Side-chain replacements in a minibinder against a universal stress protein

The target was a universal stress protein from Bacteroidota, possibly a single domain of it, and the binder was an 88-residue miniprotein. All structures and changes in binding described here were computed, not measured.

Target sequence: MQNILVAVAKESSAQTLVEHAARFAAAFGAKLWLIHIAPPDPDFVGFDVGPQSVRDQEAAEMREEHRFVQTFARQLTARDIKAEGLLIQGAMVETLLEEAQKLACEMIVVGSHQHSTLANLFSESTSSSLFRKSKIPLLVVPLEDA

Starting design: MEEFEKRIKELYERNKELFEIKDGAVRIRSPGPGYDPEEYRKKRQLLKELKKLKKEMKAAGASQKMLNQVQDMINVVKIFIADEPDDN

This is the structural model for those sequences.
Amino acid sequence: MQNILVAVAKESSAQTLVEHAARFAAAFGAKLWLIHIAPPDPDFVGFDVGPQSVRDQEAAEMREEHRFVQTFARQLTARDIKAEGLLIQGAMVETLLEEAQKLACEMIVVGSHQHSTLANLFSESTSSSLFRKSKIPLLVVPLEDA
Amino acid sequence: MEEFEKRIKELYERNKELFEIKDGAVRIRSPGPGYDPEEYRKKRQLLKELKKLKKEMKAAGASQKMLNQVQDMINVVKIFIADEPDDN
Repeated sequence: MQNILVAVAKESSAQTLVEHAARFAAAFGAKLWLIHIAPPDPDFVGFDVGPQSVRDQEAAEMREEHRFVQTFARQLTARDIKAEGLLIQGAMVETLLEEAQKLACEMIVVGSHQHSTLANLFSESTSSSLFRKSKIPLLVVPLEDA
Repeated sequence: MEEFEKRIKELYERNKELFEIKDGAVRIRSPGPGYDPEEYRKKRQLLKELKKLKKEMKAAGASQKMLNQVQDMINVVKIFIADEPDDN
């Protein structure tokens, strides 16, 4: 196993998810690709789309989301675990599958909350779609709700 | 005003790969093993150029629409270098 994709949301339980993935990476000598998928709505990088104040706020949030995922990548690298952080705007399931293929990933790691509150986490409908469409193994990590 | 439009177009075209968004996706790669300091330096220099251009445009009374175009470019560059400390 050479590459593992990890879907990370900006939340406190992300640490638990990343630690589970890190154990697999260490066991296989695999690289972790820590991906954060920002929702496509609203589109902050569409020029002349929406009020400037809204675009500025969306860009600031994306910058903080990028920092968040890169903090994990930096921490893993300091532990000699190969890791890269990725921020991508797109649809959750389609983006995960596309990136897994592009990066030649052999497993996708996702978190699951039993009482989802519409966070950027793996929902029951997302799980069903990912399960039906994925051609590679899924590791689903139970996470505590915030 | 025509001079500022030309400078905006030149900066956009010179950095088209950074500003041209396909299918609403933005891919960011972090510093880590194999980080390219030269690419990071180029983006920091671009940010400085964009900020300078915006200041000159404000002083010259450029339209809010033109200022917003440059701000959108600044915002994109800041996302790519977000793993660096904020400017003072």

The starting design sat on the target in two ways. Its first strand lay along the target's strand at G85 to I88, with binder I28 pairing backbones with target L87. Its third helix and acidic tail followed a target helix from Q52 to R74, with binder I79 against target A59, M62 and R63. Each round changed the incumbent, the best design so far, and was compared with it. Replacement positions always refer to the binder.

Round 1. The replacements were I to V at position 28, S to R at 30 and P to D at 33. I28 had paired with target L87, S30 had touched target Q70 and G85, and P33 had no steady partner. Predicted binding fell sharply. No reliable pose emerged; arginine may have been too large for the serine's place, though no replacement was isolated.

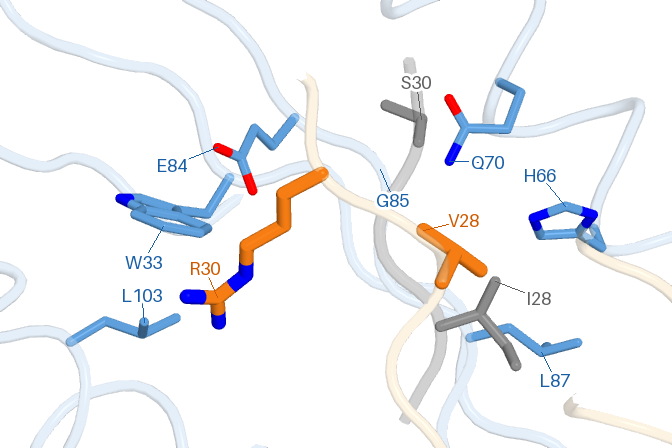
I to V at 28 and S to R at 30 near target Q70, G85 and L87, with old side chains gray, new ones orange and target residues blue. Each close-up shows one of several predicted models, with close polar atoms joined by dashes; the text counts only contacts that most of the models share.

Round 2. This round changed I to M at position 28, V to I at 76 and A to R at 82. I28 had lain on target L87 and A82 on target R63 and H66, while V76 had no regular contact. The result was likely a looser binder. I76 reached target F47, but M28 lost the backbone pairing and R82 found no partner, perhaps repelled by the target's arginines.

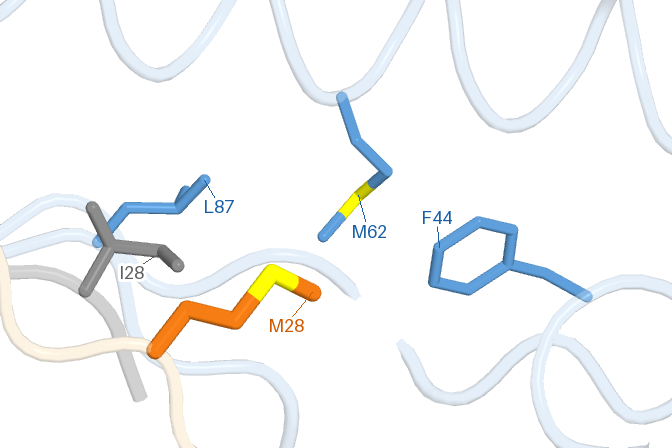
I to M at 28, with target F44, M62 and L87.

Round 3. The replacements were D to E at position 72, A to I at 82 and D to Y at 83. D72 and D83 had formed salt bridges with target R55 and R74 respectively, and A82 had rested on the target helix. The expectation was much weaker binding. The complex could not be modelled confidently, possibly because two bulky residues crowded the helix.

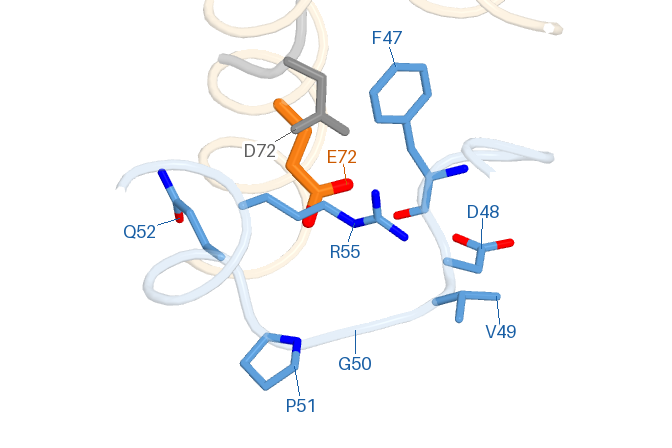
D to E at 72, with target F47, Q52 and R55.

Round 4. This round changed N to L at position 15, P to I at 31 and N to Q at 88, none of which had steadily touched the target. Predicted affinity climbed, and this became the incumbent. The pose shifted: L15 brushed target V45, the I31 backbone hydrogen-bonded to target Q70, and binder E20 gained a salt bridge to target K102, while Q88 stayed free. Removing proline frees a backbone NH and relaxes a loop, which may have helped, but the credit belongs to the set.

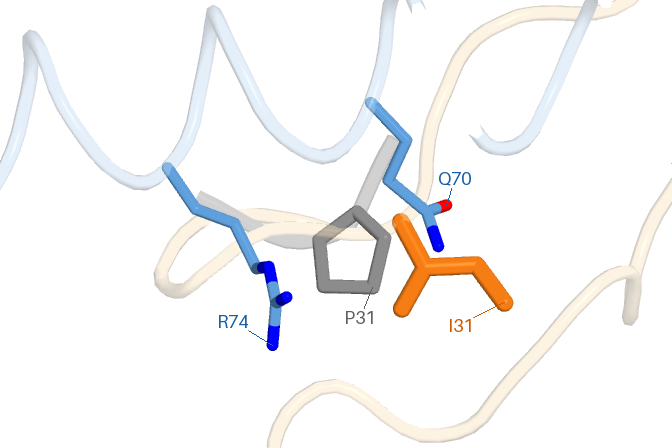
P to I at 31, with target Q70 and R74.

Round 5. The replacements were N to D at position 68, K to D at 78 and A to P at 82. N68 had touched target Q52, K78 had bonded through its backbone to target R63, and A82 had nestled against target R63, H66 and R67. The computed change was a large loss of binding. D78 gained a salt bridge to target R63, but P82 made only glancing contacts and the pose moved. One attractive charge pair evidently could not offset the disruption.

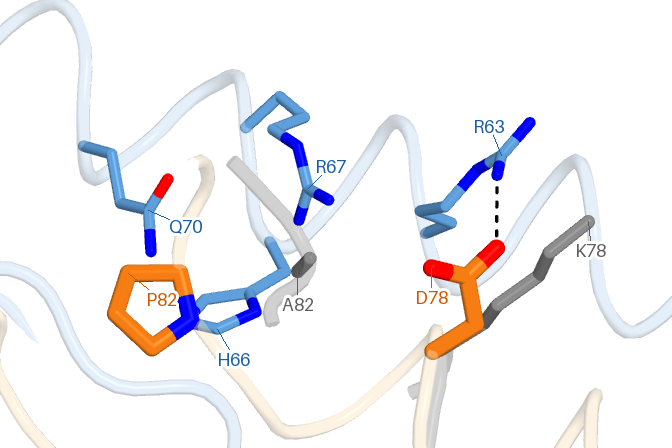
A to P at 82 and K to D at 78, with target R63, H66 and R67.

Round 6. This round changed Q to E at position 71, I to M at 79 and A to S at 82. Q71 had touched target Q52, I79 had fitted among target F44, A59, M62 and R63, and A82 had lain against the target helix. The binder was predicted to be far looser. E71 sat near the like charge of target D56, M79 lost its packing on target R63, and S82 kept only faint contacts. Any of these could have contributed.

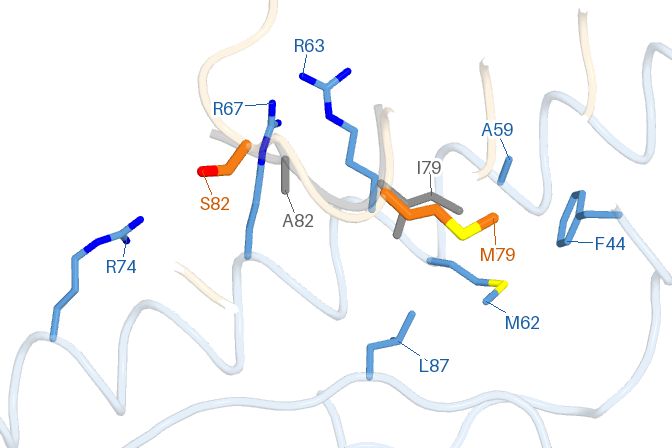
I to M at 79 and A to S at 82, with target A59, M62, R63 and R67.

Round 7. The replacements were R to K at position 27, I to Y at 31 and I to R at 81. R27 had lain across target I88, E99 and K102, I31 had bonded to target Q70, and I81 had grazed target R63. Binding was expected to weaken. K27 kept the salt bridge to target E99 but left K102, Y31 lost the hydrogen bond, and the R81 backbone bonded to target R63. Preserving the charge at 27 seemingly did not suffice in this combination.

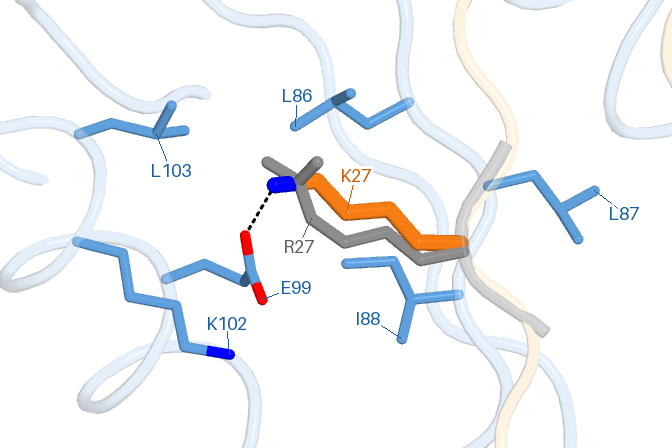
R to K at 27, with target I88, E99 and K102.

Round 8. This round changed I to W at position 28, V to Y at 76 and Q to T at 88. I28 had touched target H66 and L87, V76 had touched target V45, and Q88 was free. Modelled affinity dropped steeply. W28 reached target M62 and Q89, and Y76 met target F44, but the pose shifted and the backbone bond to target L87 vanished. The large rings probably pushed the strands out of alignment.

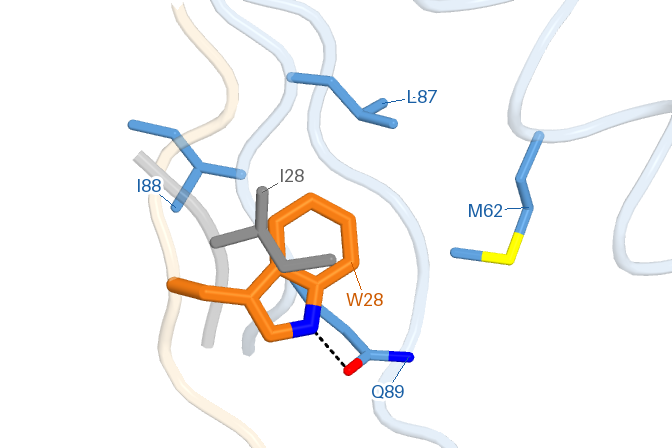
I to W at 28, with target M62, L87 and Q89.

Round 9. The one replacement was D to V at position 86, which had no steady contact in the incumbent. The prediction showed essentially no change in binding, and the incumbent stayed. V86 merely skimmed target R63, suggesting that this tail charge was dispensable.

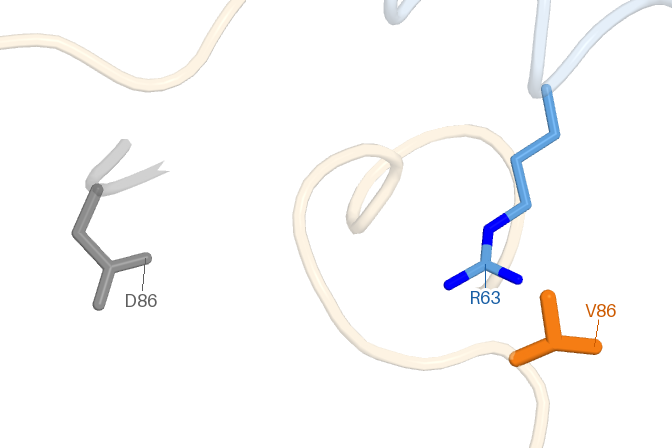
D to V at 86, with target R63.

Round 10. The replacement was I to Y at position 79, where isoleucine had sat among target F44, A59, M62 and R63. This likely made a far looser binder. No trustworthy pose remained, suggesting that the site could not accommodate a long aromatic side chain.

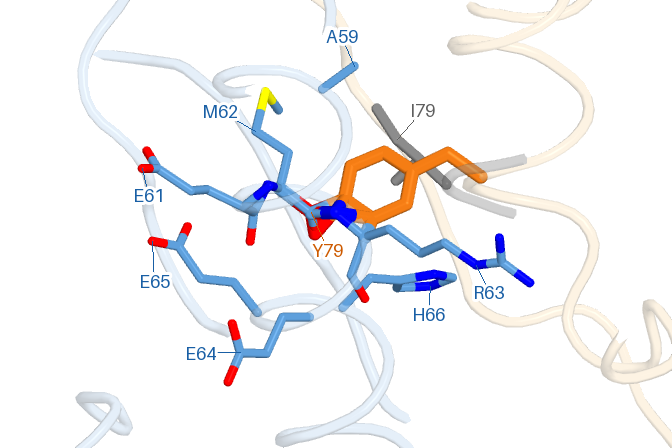
I to Y at 79, with target A59, M62, R63 and H66.

Round 11. The replacement was D to S at position 83, which had lightly touched target R67 and Q70. Binding was expected to stay about the same, and the incumbent was retained. S83 rested on target Q70 while a few contacts changed elsewhere, so a small polar residue apparently served as well as the acid.

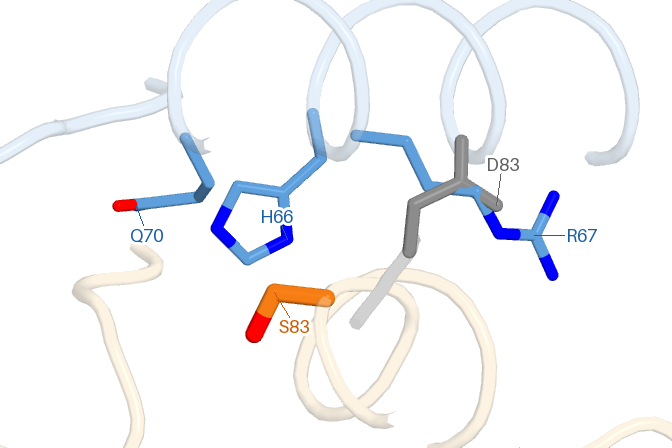
D to S at 83, with target H66, R67 and Q70.

Round 12. This round changed D to P at position 87, a tail residue with no regular partner. Predicted affinity was preserved, and the replacement was not kept. Proline found no partner either, so its stiffness probably mattered little here.

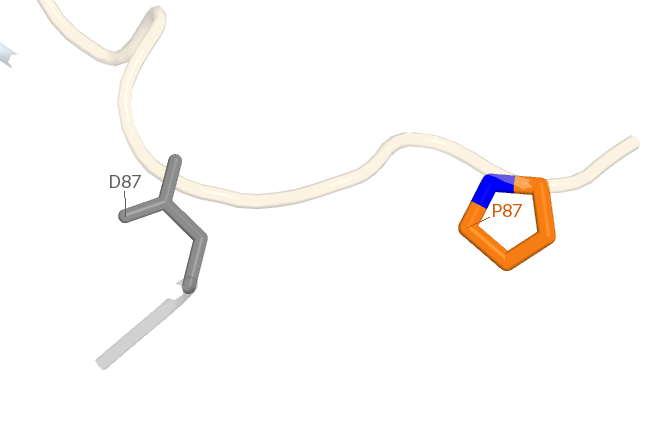
D to P at 87, with no target residue close enough to draw.

Round 13. The replacement was R to Y at position 29. R29 had formed a salt bridge with target E84 and lain on target L86, near the like charge of target K31. Computed binding decreased. Y29 still touched target L86, but the salt bridge was gone and the pose shifted, suggesting that the charge had helped position the strand.

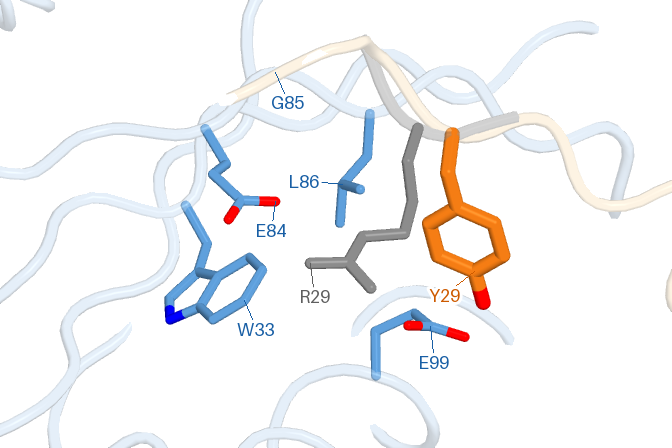
R to Y at 29, with target W33, E84 and L86.

Round 14. This round changed R to M at position 29, S to Q at 30 and D to S at 83. R29 had paired with target E84, S30 had hydrogen-bonded to target H66 and G85, and D83 had grazed target R67 and Q70. The binder was probably looser than the incumbent. M29 and Q30 kept only slight contacts, while S83 touched target Q70. Since the change at 83 was neutral alone, the lost salt bridge and hydrogen bonds were the likelier causes.

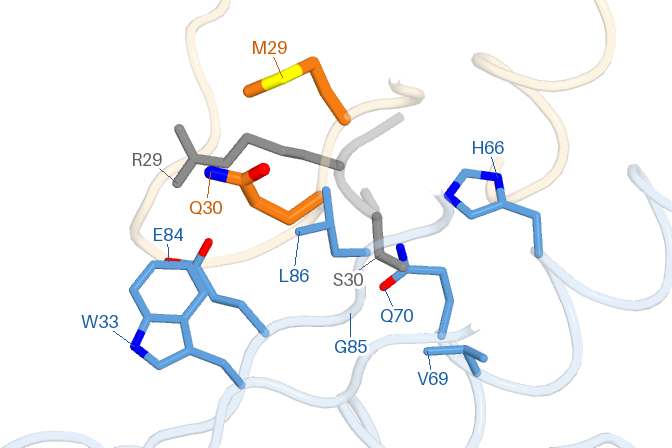
S to Q at 30 and R to M at 29, with target H66, E84 and G85.

Round 15. The replacement was I to Q at position 79, the residue held against target F44, A59, M62 and R63. Binding was predicted to weaken greatly. No dependable pose was found. Glutamine is close to isoleucine in size, so this largely nonpolar site apparently needed hydrophobic character as well as fit.

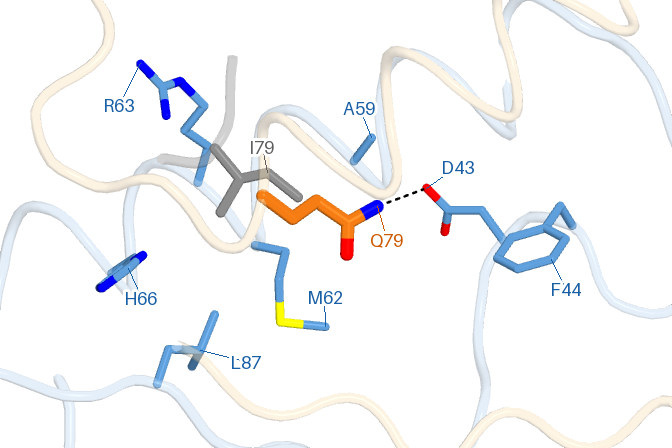
I to Q at 79, with target F44, A59, M62 and R63.

Round 16. This round changed I to F at position 81, which had only brushed target R63. Modelled affinity rose, and this became the incumbent. F81 hydrogen-bonded to target R63 through its backbone, as R81 had in round 7. The ring itself had no steady target contact, so the contacts did not fully explain the gain.

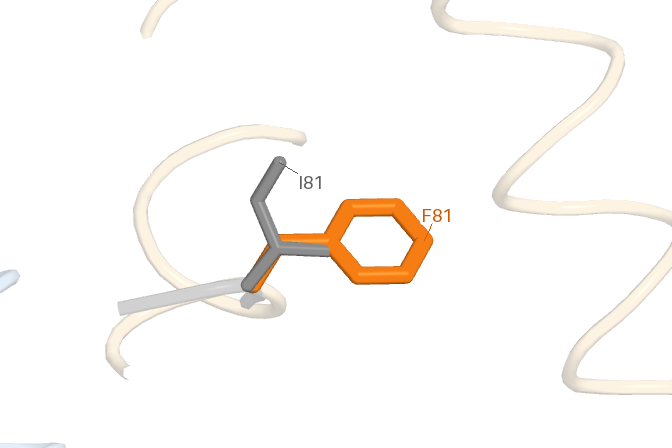
I to F at 81, with no target residue close enough to draw.

Round 17. The replacements were E to T at position 20, I to T at 28 and I to Y at 79. E20 had paired with target K102, I28 with target L87, and I79 had sat on target A59, M62 and R63. The prediction was a large decrease in binding. No credible pose formed. Tyrosine at 79 had done the same alone, so little could be learned about the threonines.

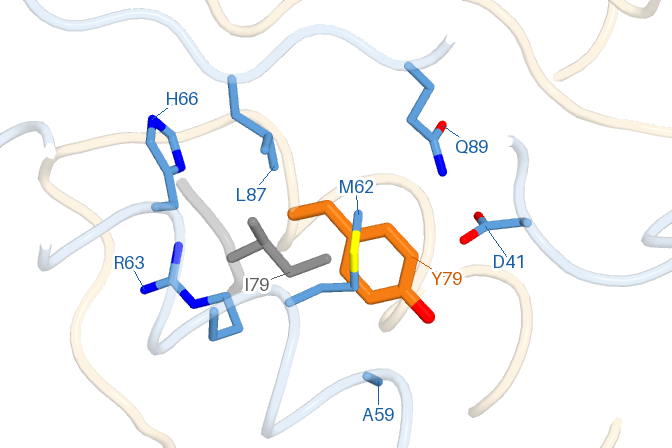
I to Y at 79, with target A59, M62, R63 and H66.

Round 18. This round changed E to Y at position 20, F to L at 80 and F to Q at 81. E20 had formed the salt bridge to target K102, F80 had grazed target H66, and F81 had bonded to target R63. The result was likely a far looser binder. Y20 and L80 made only light contacts, Q81 had no steady one, and binder I28 took over from V26 in pairing with target Q89. Losing anchors at both ends may have let the strand slide.

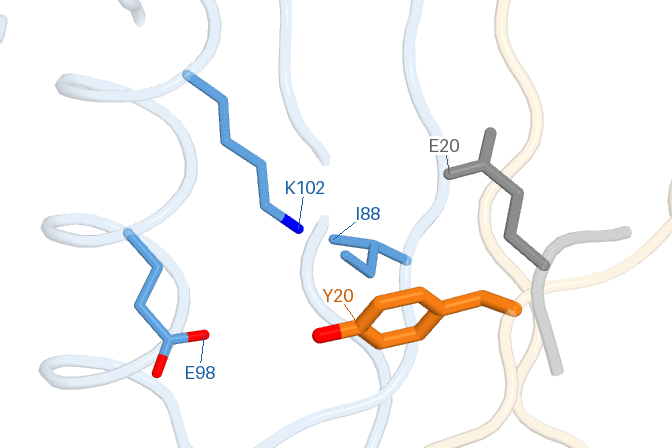
E to Y at 20, with target I88, E98 and K102.

Round 19. The replacement was M to D at position 1, which had no steady target contact. Binding was expected to be unchanged, and the incumbent stood. D1 likewise found no partner, presumably lying too far from the interface to matter.

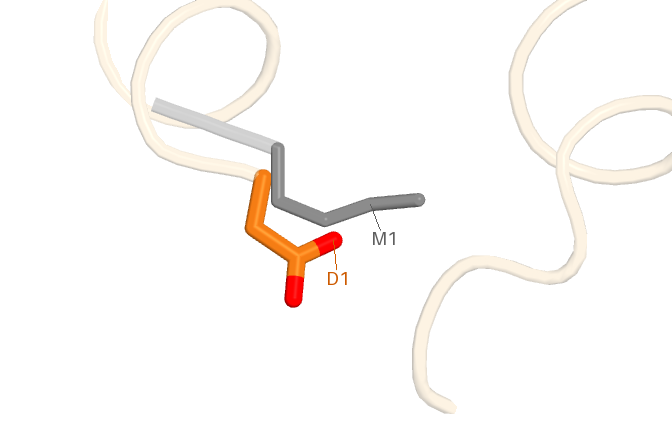
M to D at 1, with no target residue close enough to draw.

The best design overall came from round 16. It carried N to L at position 15, P to I at 31, I to F at 81 and N to Q at 88. It was predicted to bind far better than the start, with a confidently modelled interface.

Final design: MEEFEKRIKELYERLKELFEIKDGAVRIRSIGPGYDPEEYRKKRQLLKELKKLKKEMKAAGASQKMLNQVQDMINVVKIFFADEPDDQ

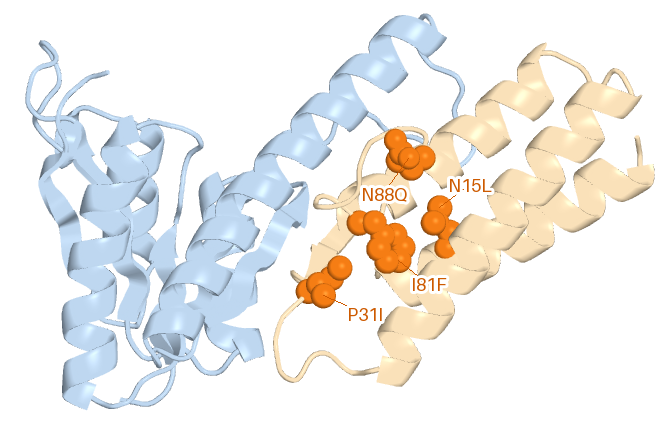
The final complex, with the target pale blue, the binder pale orange and side chains that differ from the start as orange spheres.

The predictions favored a binder that held both the target's strand and its helix. On the strand side, binder V26, I28 and S30 paired backbones with target Q89, L87 and G85. The favored side chains were isoleucine at 28, a small hydrogen-bonding serine at 30, and charges that complemented the target: binder R29 for E84, R27 for E99 and E20 for K102. Of these, only R29 was tested alone.

On the helix side, the clearest preference was for a compact, hydrophobic isoleucine at binder position 79, against target A59, M62 and R63. Binder D72 and N75 supplied polar contacts to target Q52, R55 and D56. Every set that replaced the small alanine at 82 fared worse, although none isolated it. The predicted gains came at the margins, from phenylalanine at 81 and the set containing L15 and I31, while positions 1, 83, 86 and 87 tolerated the single changes tried. The predictions argued against large aromatic or polar residues at 79, against removing the charge at 29 and, less certainly, against bulk at 28, 30 or 82.